# A nanobody against a blue-light sensor

The nanobody covers a largely helical surface, with neighbouring loops and a few strand residues, on the FAD-dependent sensor of blue light from Leeuwenhoekiella aequorea.

Target sequence: MIYTLTYVSTAVNLFDNTEINSVLNAVKEQNKVLNISGFLVYKEGTYLQLLEGDKEVVSKLYEKIRSDERHKNVLTLQQSQVSQRVFDDYESGFLVPNNTNLIFDLNSYLKYLRLLEDKEVNQIITIVESIYSKM

Starting nanobody: QVQLVESGGGLVQPGGSLRLSCAASGFLLSTARLYWVRQAPGKGPEWLSHMGSGDGSTKYTDSVKGRFTISRDNAKNTLYLQMNSLKPDDTAVYYCVASFIFAPGLDYWGQGTQVTVSS

Predicted starting complex, target first:
Amino acid sequence: MIYTLTYVSTAVNLFDNTEINSVLNAVKEQNKVLNISGFLVYKEGTYLQLLEGDKEVVSKLYEKIRSDERHKNVLTLQQSQVSQRVFDDYESGFLVPNNTNLIFDLNSYLKYLRLLEDKEVNQIITIVESIYSKM
Amino acid sequence: QVQLVESGGGLVQPGGSLRLSCAASGFLLSTARLYWVRQAPGKGPEWLSHMGSGDGSTKYTDSVKGRFTISRDNAKNTLYLQMNSLKPDDTAVYYCVASFIFAPGLDYWGQGTQVTVSS
């Protein structure tokens, strides 16, 4: 069983594109070590992150993330267990939506995932899409 | 890739001063929480000081408060530790450490610089 968790938060410090890429790369390196898949999207002071992995690993990571003073207004959007990973690749790819250096096209990937026709996956995707569209 | 390289260590007399440098590459120092940590022979690591990301707020452990000052130069992407009134007990390998938001389980360490305070 795979634990999946999605949250949104407000950055305390606004970052430009160069600064946020550094943060995204460090997060990608950690999540590979922890066998965590998902994504982190940043736009104009808002973070949206999905974490998938072992329940204990993800839960411990999220406890530390929630208490970190470098962001605020952390809101858990969903948490559930699924039979398999939704985001099973990756380099734990992350989006920076407002430039030509996008590493990962979240919208296209979400459309691909809907083709798998998994009820649990589709519920998660619906939540992600509703938040991402407001960003 | 995240890399941290310390320098500025050496041999100094008690009461002397040193300034350690930590050159960062692969990330901007302003995006990380930054620490100075030392490890004396046969002892565990001692976390001396840290600087918050963004605002640069600082904290110090009691053993170095008032004697050591952490600072950074964002233009040079370099962290500093100014060490004054050095004592033999300050003899150790000194490391800089970076911690990122969302990645609290994976600290990035430099290779360390030796500081020796001899009477």

Numbering is sequential along each chain, without an antibody scheme. At the start, the binder's CDR1 loop lies against target F15, T18, E19 and V23, while CDR3 reaches hydrophobic target residues V27, L40, Y47 and I65, and charged ones including K64 and R70.

Structures are computed, and each outcome reflects how a predicted interface is rated rather than a measurement.

## Design 1: F100H

Q: Predict the effect of F100H on complex formation with the target.

A: Complex formation is predicted to be disfavoured. Binder F100, in CDR3, rests against target A26; with histidine there, the binder cannot be placed reliably. A smaller, more polar ring probably suits this nonpolar spot less well. The starting design remains the running best.

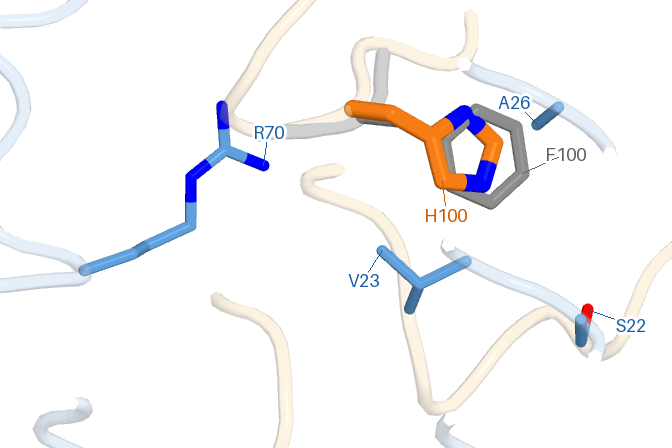
F100H near target S22, V23, A26 and R70, with the old side chain gray, the new one orange and target residues blue. In every panel, a dashed line is a polar contact in that particular model; only those that persist from model to model count as bonds in the text.

## Design 2: G105E

Q: Would G105E likely compromise the binder's hold on the target?

A: Unlikely; the hold is predicted to tighten. Binder G105, in CDR3, has no steady partner. Glutamate forms a salt bridge with target K64, lies against target Q30 and L34, and makes a backbone hydrogen bond to Q30. Putting a complementary charge at an idle position plausibly explains the gain. G105E is carried forward.

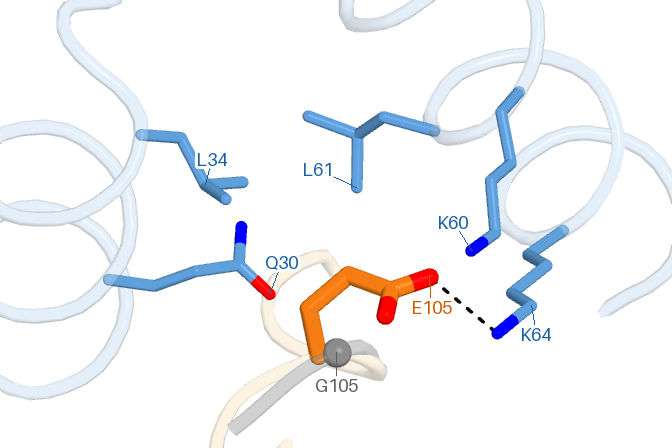
G105E with target Q30, L34, K60, L61 and K64.

## Design 3: S53K and I101E

Q: Determine whether binding rises after S53K and I101E.

A: No, predicted binding falls sharply. Binder S53, in CDR2, only grazes target N13 and R70, whereas binder I101 nestles against target D68, R70 and H71. No credible complex emerges after the edits. Glutamate may lose hydrophobic contact and repel D68, and lysine may repel R70, but their effects cannot be separated. Both are dropped.

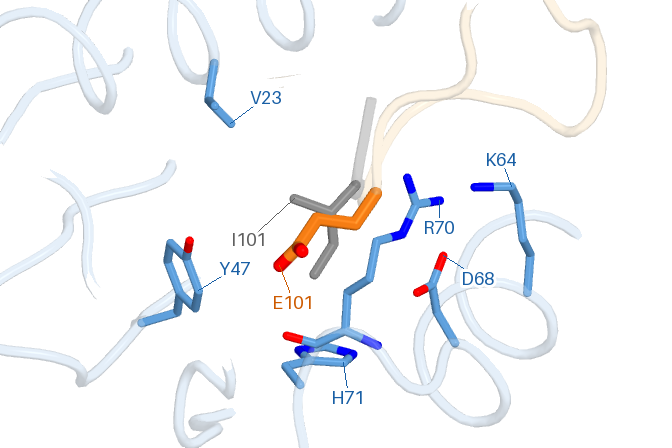
I101E with target V23, Y47, D68, R70 and H71.

## Design 4: S30R and T31V

Q: Predict the effect of S30R and T31V on complex formation.

A: It is predicted to be favoured. In CDR1, S30 merely brushes target F15 and E19. Arginine lies against F15, forms a salt bridge with E19 and hydrogen-bonds to the backbone of target L14. Binder V31 trades a hydroxyl for a methyl, keeping target F15 and E19 and adding V23. Either charge pairing or nonpolar contact could be responsible. Both edits join the running best.

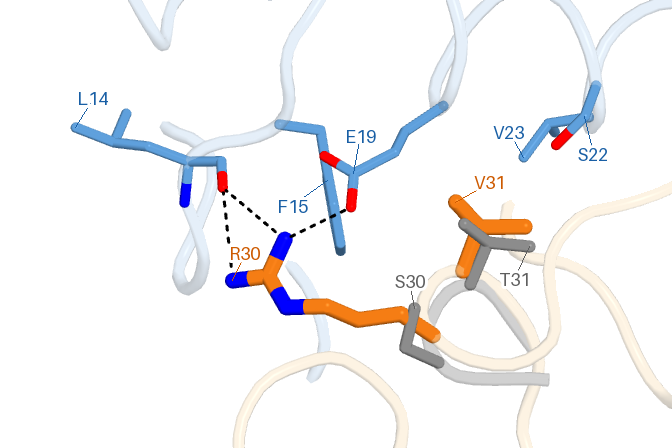
S30R and T31V with target L14, F15, E19 and V23.

## Design 5: F27L and G54D

Q: Would F27L and G54D likely compromise the hold?

A: Yes, the modelled hold weakens. Binder position 27 skims target S22 before and after. Binder G54 lightly touches target N13 and F15, and aspartate only N13. Meanwhile, binder R30 loses its contacts with target L14 and F15, a possible cost that neither edit can be singled out for. Neither is kept.

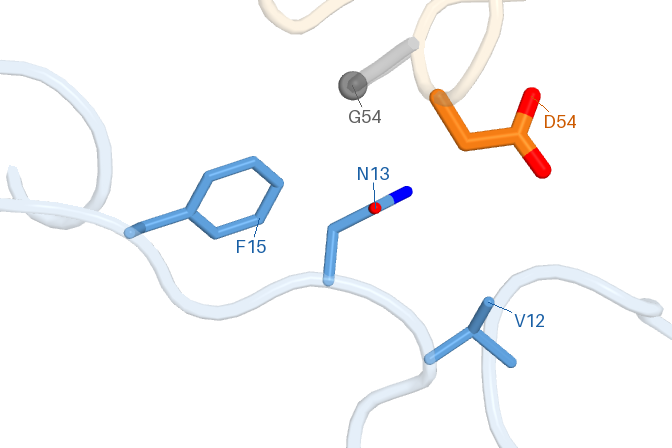
G54D with target V12, N13 and F15.

## Design 6: F27T and F102R

Q: Determine whether binding rises after F27T and F102R.

A: No, it is predicted to fall steeply. Binder F27 is peripheral, but binder F102 sits among target V27, L40, Y47 and I65. The edited binder has no dependable placement. Burying a charge in that hydrophobic pocket is probably costly, although F27T may contribute. The running best stands.

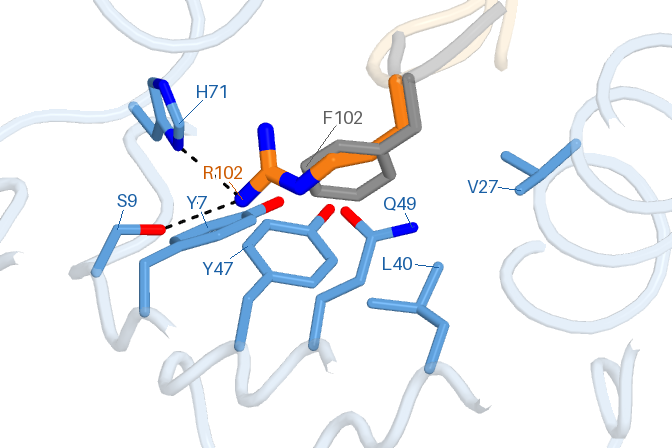
F102R with target Y7, V27, L40 and Y47.

## Design 7: F27M and G54A

Q: Predict how F27M and G54A affect complex formation.

A: It is predicted to be disfavoured. Binder M27 remains marginal at target S22, and binder A54 settles against target N13. As in design 5, binder R30 loses target L14 and F15. The original phenylalanine or glycine may help position that arginine. Both edits are discarded.

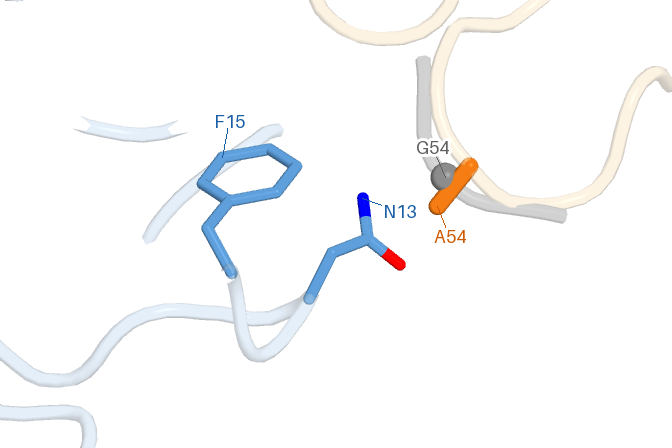
G54A with target N13 and F15.

## Design 8: F27L and F102Y

Q: Would F27L and F102Y likely compromise the hold?

A: Yes, a much weaker hold is expected. Binder F102 occupies the hydrophobic pocket, and the edited design yields no trustworthy arrangement. Tyrosine adds only a hydroxyl, but burying it could crowd the pocket or cost hydration. F27L, beside target S22, also appears in the milder loss of design 5, though neither edit is tested alone. Neither is retained.

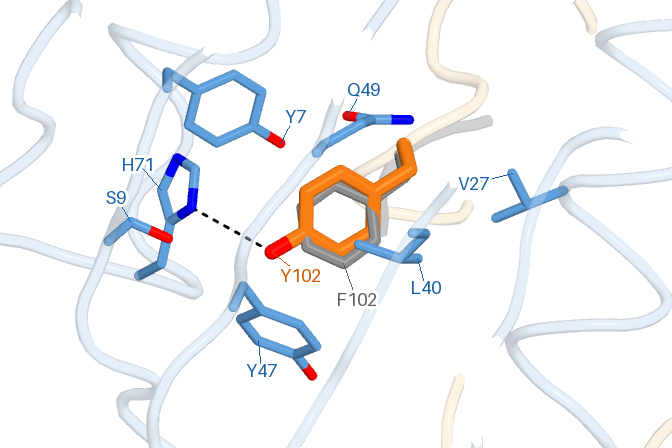
F102Y with target Y7, S9, L40, Y47 and H71.

## Design 9: G54Y and L106V

Q: Determine whether binding rises after G54Y and L106V.

A: No, computed binding falls. Binder Y54 turns glycine's faint contacts with target N13 and F15 into firm ones and hydrogen-bonds to target E19. Shortening binder L106 keeps target Q30 but gives up E29. Binder L28 and R30 also lose their hydrogen bonds to target S22 and L14, respectively. These losses may outweigh the additions, and the running best is unchanged.

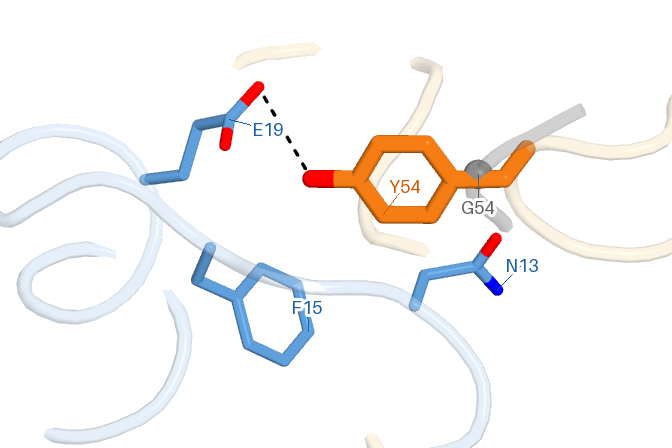
G54Y with target N13, F15 and E19.

## Design 10: R33D and A103V

Q: Predict the effect of R33D and A103V on complex formation.

A: It is predicted to be favoured. Binder R33 pairs with target E69, while aspartate instead forms a salt bridge with neighbouring R70. Binder V103 keeps alanine's contacts with target V27 and Q30 and adds A26. A better charge match, fuller packing against the helix, or both may account for the gain. Both edits are carried forward.

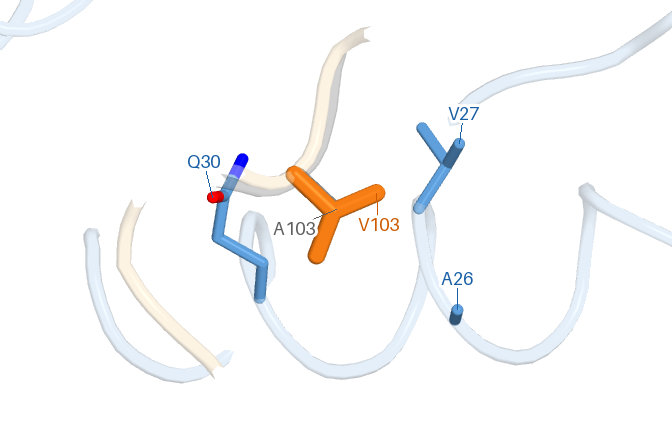
A103V with target A26, V27 and Q30.

## Design 11: V31R

Q: Would V31R likely compromise the hold?

A: Yes, the predicted hold weakens greatly. Binder V31 fits against target F15, E19 and V23; with arginine, the binder's position becomes uncertain. Despite the nearby glutamate, this partly nonpolar site seems ill suited to a long, charged side chain. Valine stays.

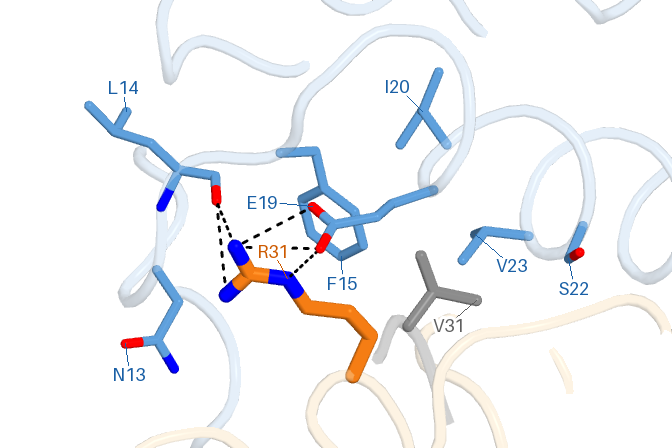
V31R with target F15, E19, I20 and V23.

## Design 12: S99N

Q: Determine whether binding rises after S99N.

A: No, predicted binding stays about flat. Binder S99, in CDR3, makes a backbone hydrogen bond to target R70. Asparagine preserves it and adds another hydrogen bond to R70, which perhaps only replaces one to water. The edit is not adopted.

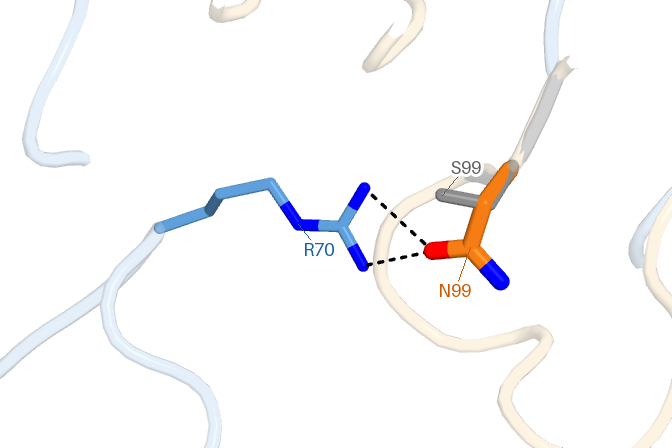
S99N with target R70.

## Design 13: D55S and S99N

Q: Predict how D55S and S99N affect complex formation.

A: They are predicted to leave it essentially unaffected. Binder N99 again adds a bond to target R70, and binder position 55 scarcely reaches target N13 with either side chain. Comparison with design 12 suggests that the charge at 55 matters little. The running best stands.

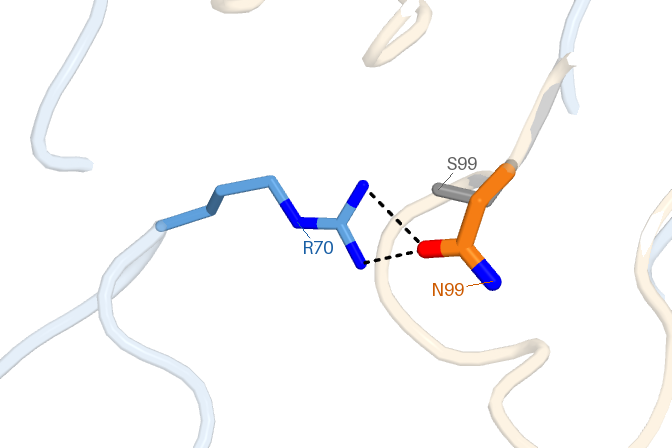
S99N beside target R70.

## Design 14: S99T and F102P

Q: Would S99T and F102P likely compromise the hold?

A: Yes, a large loss is predicted. Binder T99 retains the backbone bond to target R70. Binder F102 now lies against target L40 and Y47; proline touches V27 and L40 but misses Y47. Proline may underfill the pocket or reshape CDR3, though its effect is not isolated from S99T. Both edits are dropped.

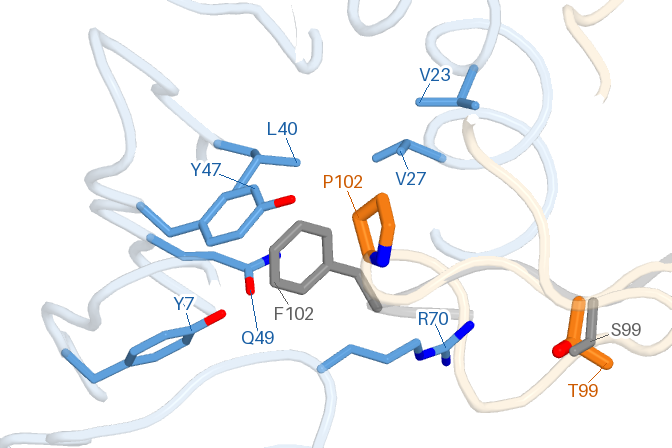
S99T and F102P with target V27, L40, Y47 and R70.

## Design 15: S53I and F102Y

Q: Determine whether binding rises after S53I and F102Y.

A: No, modelled binding falls sharply. Binder I53 exchanges a backbone hydrogen bond to target N13 for packing against N13, F15 and R70. Binder Y102 touches more of the pocket and hydrogen-bonds to target S9 and H71, while binder R30 loses target L14 and F15. These mixed changes do not readily explain so large a fall. Neither edit is kept.

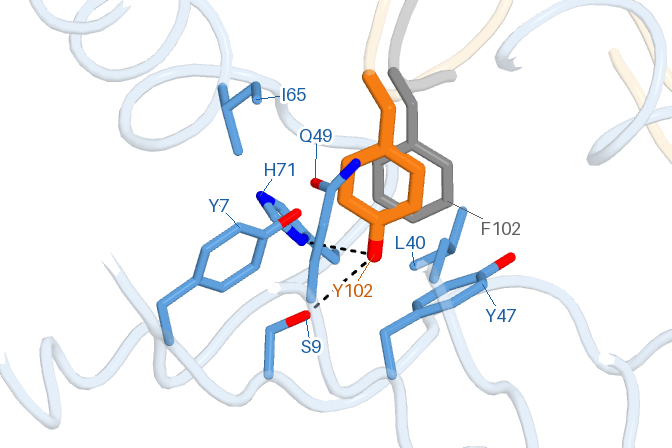
F102Y with target Y7, S9, L40, Y47, I65 and H71.

## What this target wants

Design 10 is the best overall. It carries S30R, T31V, R33D, A103V and G105E, has a confidently modelled interface, and is predicted to bind far better than the start.

Final nanobody: QVQLVESGGGLVQPGGSLRLSCAASGFLLRVADLYWVRQAPGKGPEWLSHMGSGDGSTKYTDSVKGRFTISRDNAKNTLYLQMNSLKPDDTAVYYCVASFIFVPELDYWGQGTQVTVSS

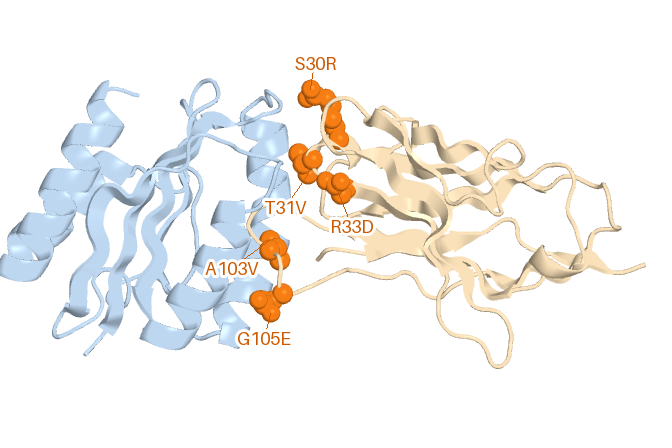
The final complex, with the target pale blue, the binder pale orange and side chains that differ from the start as orange spheres.

The predictions favour a hydrophobic centre in the binder's CDR3: F100 and V103 against the target helix around A26, I101 against target R70 and H71, P104 against target L61 and K64, and F102 in the pocket at target L40 and Y47. In CDR1, they favour a small, uncharged residue such as V31 beside target F15 and V23.

Around this centre they favour complementary charges: binder E105 with target K64, binder R30 with target E19, and binder D33 with target R70. Only the first of these gains is isolated by a single edit.

The predictions argue against histidine at binder position 100 and arginine at 31. Every design replacing binder F27, S53, G54, I101, F102 or L106 also fares worse, although always with two edits at once. Extra hydrogen bonds do not guarantee stronger predicted binding, and changes that pull binder R30 away from target L14 and F15 appear best avoided.